Side-chain edits in a minibinder against the Sigma D regulator

The binder covers a mostly helical surface of the Sigma D regulator from Alteromonadaceae, where acidic side chains lie among small polar residues and exposed nonpolar ones. The binder itself has 65 residues and meets this surface with two helices.

Target sequence: MLNQVEIAKQRWGGANKTIDAWLDERRQLLIKYCQLAGVNGQTQAALPDMADVDEFCSILMDYLSVGHFEVYEMLVSDDSEGLKLKQQIFPRISKTTDLALDFNDKFTENFNADNAQSFDTDITRLGEALVDRFELEDQLIQHIHVTVNDTVPS

Starting binder sequence: SLLEDYLIKVRIYEAQLRLYQKMAAAHPEPGDANRREIESRRARLERMAAVLRDMLAEVIRAARQ

A model of the two together, with the target as the first chain:
């Protein structure tokens, strides 16, 4: 007897794989964030390892890209409820995207001694934005789960 | 709005383009272990550019009424 979870995955096909890969990217992003923001936790004056910052920012940009270009459209139903949810949530997600892009610009492209002094403040602010973002994205995920359950009869 | 959605996607695309260019410049050799990832990023950029071209046409159409 097939597992009901496995049957649902087969029915969703490529969409499920895309969302699963995206959530795996979210996990990797969080691991790297914690390593970068929480490594040592000491108030060292030295700039963090730039290779680690570059790697984190690469993962961050990949997460933003997959969300905006591939996933969010899959999470919004074509009915009036989906449109309302999109209108409520996408502007708030976009604000966190702008903040993440500003962080990437500052620490991977326009680096200077002044930028190093603000790193602890900026990485903390980014973490807060990421928490807000994940909560908004989880609302989209919850919405599509309800919609799929209502529209996937046998 | 459509314009705001377009502009944020343009910013993301530009950041990804810069990452691709840095990676390609750092690993110029055809046999480099990173060449598969570099090609994957190029392919993604091409798909993103196609999305942006279509969105720009829609933005312009909406602005003309």
């Amino acid at each position: 007897m097939l597992n009901q979870v496995e049957i649902a995955k087969q029915r969703w096909g490529g969409a499920n794989k895309t969302i699963d890969a995206w959530l795996d990217e979210r996990r990797q992003l969080l691991i790297k964030y914690c390593q970068l923001a929480g490594v040592n936790g000491q108030t060292q004056a030295a700039l963090p390892d730039m290779a680690d910052v570059d790697e984190f920012c690469s993962i961050l940009m990949d997460y933003l890209s997959v969300g905006h270009f591939e996933v969010y459209e899959m999470l919004v139903s074509d009915d009036s409820e989906g449109l309302k949810l999109k209108q409520q949530i996408f502007p708030r997600i976009s604000k966190t995207t702008d903040l993440a892009l500003d962080f990437n610009d500052k620490f991977t492209e326009n680096f200077n001694a002044d930028n190093a002094q603000s790193f602890d403040t900026d990485i903390t602010r980014l973490g807060e934005a990421l928490v807000d973002r994940f909560e908004l994205e989880d609302q989209l995920i919850q919405h599509i789960h309800v919609t799929v359950n209502d529209t996937v009869p046998s | 709005s459509l314009l705001e959605d377009y502009l944020i996607k343009v910013r993301i695309y530009e950041a990804q383009l810069r990452l691709y260019q840095k990676m390609a410049a750092a690993h110029p050799e055809p046999g480099d272990a990173n060449r598969r990832e570099i090609e994957s990023r190029r392919a993604r950029l091409e798909r993103m550019a196609a999305v942006l071209r279509d969105m720009l046409a829609e933005v312009i159409r909406a602005a003309r009424q």

All structures and binding effects here are predicted; none is measured. Each variant is made from, and compared with, the parent sequence, meaning the best design so far. Edits always refer to the binder.

The first edit, I12Q, replaces an isoleucine nestled among the target's Leu64, Ser65, His68, Phe69 and Thr97. Binding drops sharply, per the model, and the parent sequence stays. No reliable pose emerges, but a polar amide is probably costly to bury in this largely nonpolar hollow.

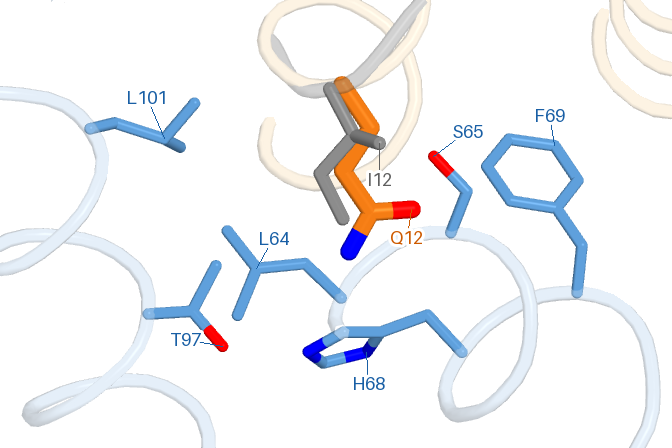
I12Q laid onto the parent's pose, with the old side chain gray, the new one orange, and target residues including Leu64, His68 and Phe69 blue. Here and below, any dashes link polar atoms that lie close in one sampled model; the text goes by what most predictions agree on, which may be fewer bonds.

K9L and R41E come together. Binder Lys9 rests against target His68 and Phe69, while binder Arg41 hydrogen-bonds to target Ser58 and forms a salt bridge with target Asp62. With this pair, predicted binding weakens greatly, and neither edit is kept. The complex cannot be placed with confidence. A carboxylate facing Asp62 is a plausible cause, though this variant cannot separate the edits.

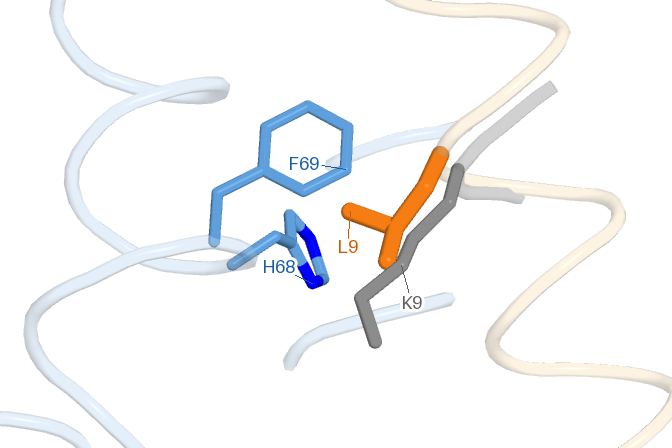
K9L beside target His68 and Phe69.

R41Q alone changes the arginine that reaches target Ser58 and Asp62. Computationally, this binder compares very unfavorably with the parent sequence and is set aside. Its pose is uncertain, but since glutamine can still hydrogen-bond, the loss suggests that arginine's charge or reach matters.

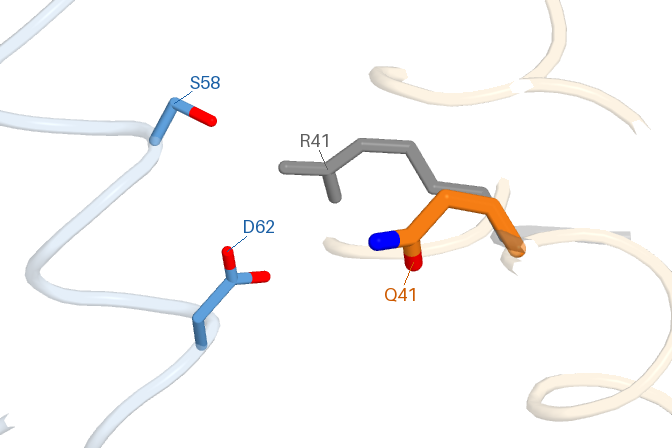
R41Q beside target Ser58 and Asp62.

A15K and R18K replace an alanine touching target Met61 and an arginine paired with target Asp105 and Glu109. The variant is predicted to reduce affinity and is dropped. Binder Lys15 keeps the Met61 contact and pairs with Asp105, but binder Lys18 finds no lasting partner and binder Leu19 leaves Met61. The gains, including a salt bridge from binder Lys22 to Glu109, apparently fail to cover the losses.

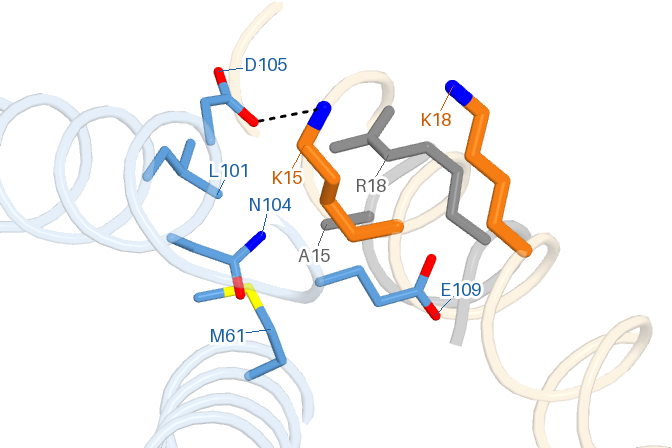
A15K and R18K with target Met61, Asp105 and Glu109.

V51Q and R53E alter the second helix, where the valine leans on target Phe69 and the arginine has no steady partner on the target. Binding rises, per the model, and both edits enter the parent sequence. Binder Gln51 still lies against Phe69 and adds a hydrogen bond to its backbone, while binder Ile12 gains contact with target Leu101. The new bond may explain the gain, but binder Glu53, although off the interface, could contribute.

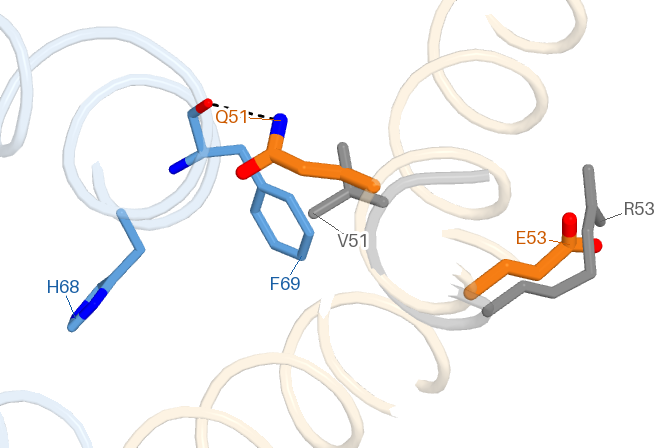
V51Q and R53E with target His68 and Phe69.

K9L now appears alone. In this parent sequence, the lysine lies along target His68 and Phe69 and hydrogen-bonds to the His68 backbone. With K9L, predicted binding holds steady, and the lysine stays. Leucine loses the hydrogen bond but touches both residues, so nonpolar contact may suffice here. This also points toward R41E in the earlier pair, although the background differs.

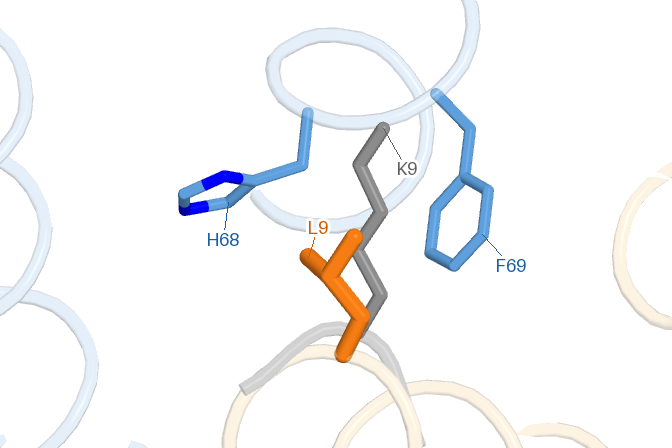
K9L with target His68 and Phe69.

D5Y and K9Y replace an aspartate that grazes target Ser94 and the same lysine on target His68 and Phe69. Computationally, this binder performs comparably to the parent sequence, which is retained. Binder Tyr9 contacts both residues and hydrogen-bonds to His68, while binder Tyr5 only skims target Phe90, Pro91 and Ser94. Binder Arg18 gains a salt bridge to target Glu109, but binder Ile12 loses target Leu64 and Phe69, so the changes may cancel.

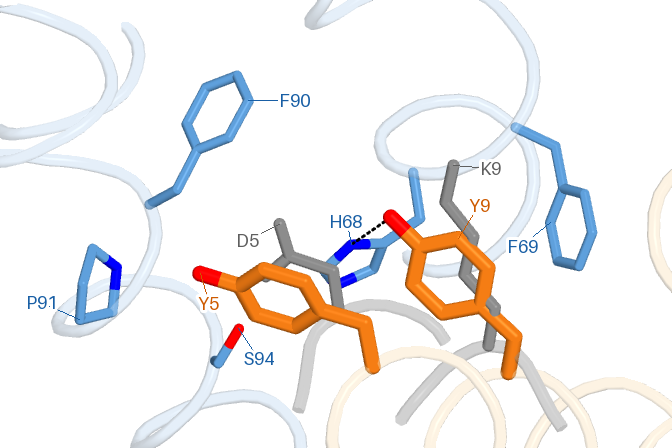
D5Y and K9Y with target His68, Phe69, Phe90, Pro91 and Ser94.

I8R changes a first-helix isoleucine lying against target Thr97 and Asp98. It is predicted to enhance affinity and is carried forward. Binder Arg8 runs along target Ser94 and Thr97 and forms a salt bridge with Asp98, which binder Arg11 gives up. Although binder Ile12 loses some packing, arginine seems to suit this spot by offering both a nonpolar stem and a charged tip.

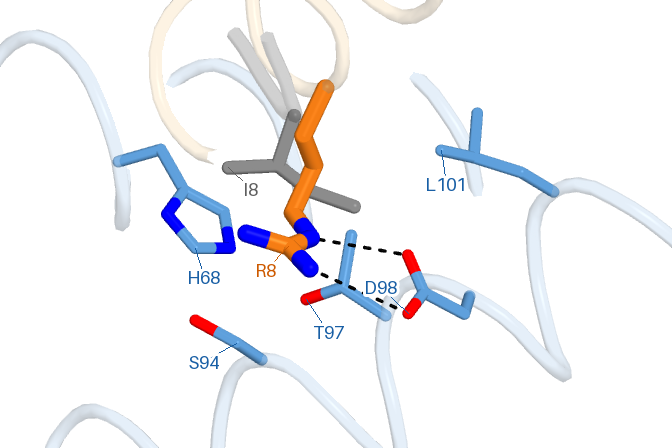
I8R with target Ser94, Thr97 and Asp98.

L19I and R64A replace a leucine touching target Ser58 and an arginine near the binder's end with no stable target contact. Modelled binding rises, and both edits join the parent sequence. Binder Ile19 reaches target Met61 as well as Ser58. Its branching close to the backbone may fit this surface better, but the effect of binder Ala64, also off the interface, is not separated out.

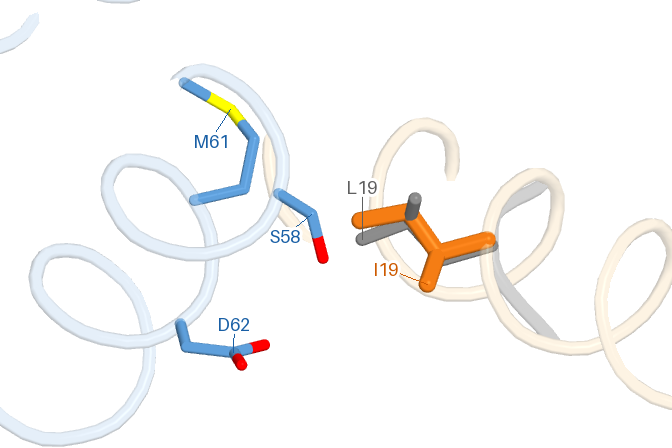
L19I with target Ser58, Met61 and Asp62.

R11L and R18K come next. Binder Arg11 lies over target Leu101 and pairs with target Asp102 and Asp105, whereas binder Arg18 now only brushes target Glu109. With these edits, predicted binding weakens, and both arginines stay. The leucine keeps the Leu101 contact alone, and the lysine holds nothing steadily. The lost salt bridges are the likeliest cost.

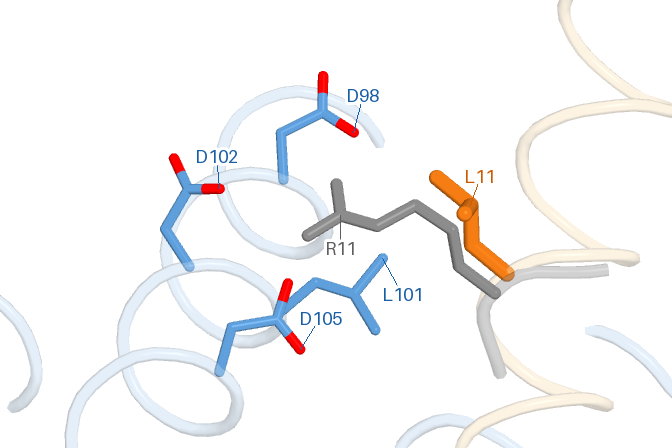
R11L with target Leu101, Asp102 and Asp105.

R18E and Q51M change the arginine near target Glu109 and the glutamine bonded to the backbone of target Phe69. Computationally, this binder fares far worse than the parent sequence and is discarded. There is no trustworthy pose to inspect. Repulsion from the acidic surface and methionine's inability to donate a side-chain hydrogen bond could each contribute.

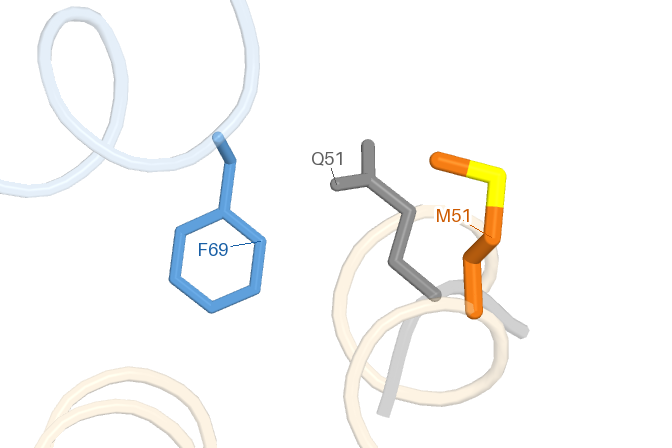
Q51M laid onto the parent's pose beside target Phe69.

I19S shortens the side chain covering target Ser58 and Met61. The edit is predicted to reduce affinity greatly, so isoleucine remains. Serine scarcely reaches Ser58, and binder Gln16 loses its hydrogen bond to the Met61 backbone. Nonpolar bulk here probably both covers the target and steadies the neighboring polar contact.

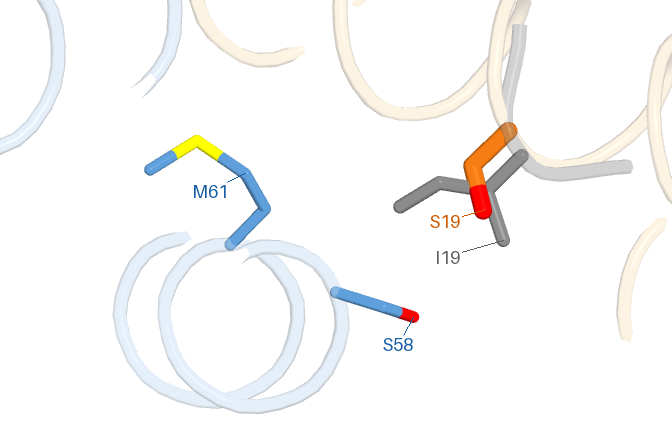
I19S with target Ser58 and Met61.

R8G and Q51H replace the arginine on target Ser94, Thr97 and Asp98 and the glutamine on target Phe69. Binding falls steeply, per the model, and neither edit is adopted. With no dependable pose, the explanation rests on general chemistry: glycine removes the side chain and tends to destabilize a helix, while histidine may not reproduce glutamine's geometry.

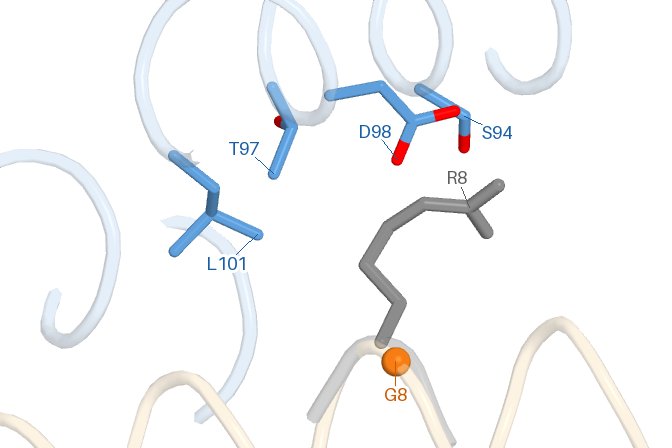
R8G laid onto the parent's pose near target Ser94, Thr97 and Asp98.

L52I reshapes a leucine against target Phe69, and E53R restores the starting residue at a position off the interface. With both, predicted binding weakens, and the parent sequence stands. The isoleucine still touches Phe69 and the arginine gains no target partner, so the contacts do not explain the result.

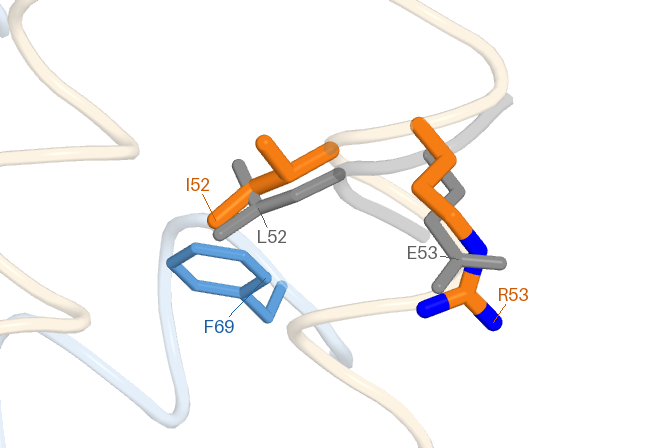
L52I and E53R with target Phe69.

A62E replaces an alanine late in the second helix that makes no lasting target contact. Computationally, the variant binds much like the parent sequence and is not carried forward. The glutamate also stays clear of the target, which probably explains the tolerance.

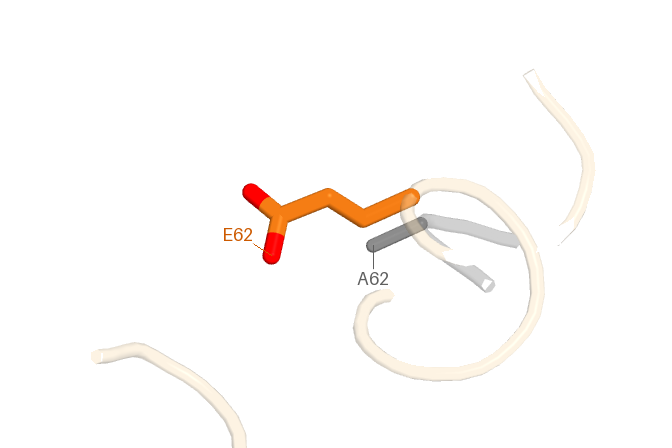
A62E, with no target residue close enough to be drawn.

Q16S and R41E both affect partners of target Asp62. The glutamine hydrogen-bonds to it, to target Ser65 and to the backbone of target Met61, while the arginine supplies a salt bridge. The variant is predicted to cut affinity severely and is dropped. Binder Ser16 hardly reaches Met61 and Ser65, and binder Glu41 puts negative charge beside Asp62. Lost bonds and repulsion likely outweigh a new hydrogen bond from binder Arg44 to Ser65.

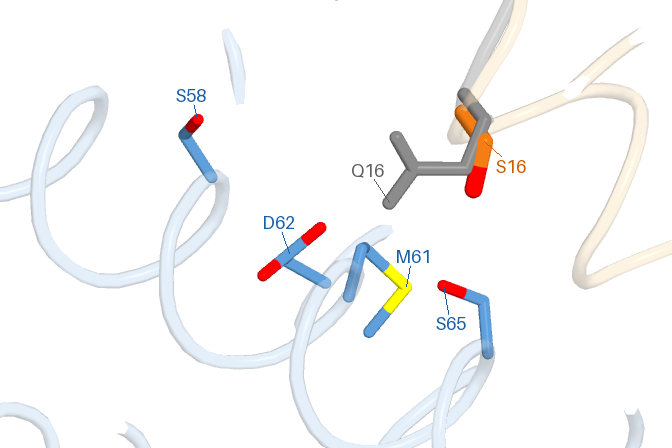
Q16S with target Met61, Asp62 and Ser65.

R8N and R44N replace the arginine paired with target Asp98 and another that only grazes target Asp62. Modelled binding drops sharply, and both arginines are retained. Binder Asn8 touches target Thr97 and hydrogen-bonds to Asp98, while binder Asn44 has no steady contact. Elsewhere, binder Lys22 loses its salt bridge to target Asp54, and binder Gln51 its packing against target Phe69. Removing positive charge opposite an acidic surface plausibly explains much of the loss.

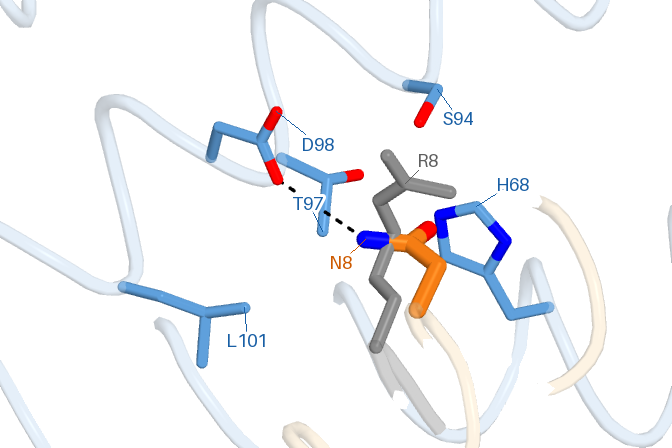
R8N with target Ser94, Thr97 and Asp98.

Q16D changes only the glutamine bonded to target Met61, Asp62 and Ser65. With Q16D, predicted binding weakens, and glutamine stays. Aspartate keeps the Ser65 hydrogen bond but loses the others and brings like charge near Asp62. The position appears to favor a neutral side chain long enough to donate hydrogen bonds here.

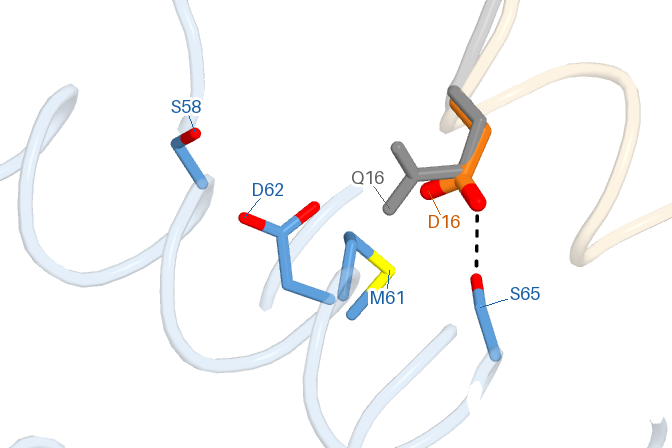
Q16D with target Met61, Asp62 and Ser65.

The best design overall carries I8R, L19I, V51Q, R53E and R64A. It is predicted to bind far better than the start, and its interface is modelled with confidence.

Final binder sequence: SLLEDYLRKVRIYEAQLRIYQKMAAAHPEPGDANRREIESRRARLERMAAQLEDMLAEVIRAAAQ

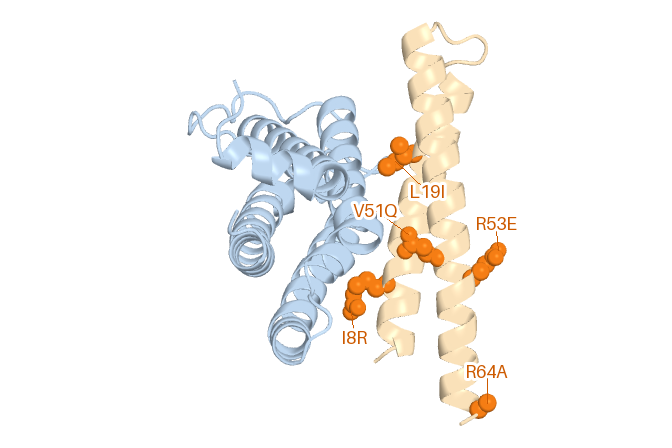
The final complex, with the target pale blue, the binder pale orange and the side chains that differ from the start as orange spheres.

Against this target, the predictions favor nonpolar contacts flanked by long, positively charged side chains. Binder Ile12 sits among target Ser65, His68, Phe69 and Leu101, binder Ala15 and Ile19 cover target Met61, and binder Met48 and Leu52 meet target Phe69. Around them, binder Arg8 pairs with target Asp98, binder Arg11 with target Asp102 and Asp105, binder Lys22 with target Asp54 and Glu109, and binder Arg41 with target Asp62. Glutamines at binder positions 16 and 51 hydrogen-bond to the target's backbone.

Single edits support the choices at binder positions 8, 12, 16, 19 and 41, while the rest depend on paired edits or modelled contacts. Binder positions 9 and 62 appear tolerant. The predictions disfavor polar replacements at binder positions 12 and 19, acidic residues facing target Asp62, and the removal of arginines that pair with the target's aspartates.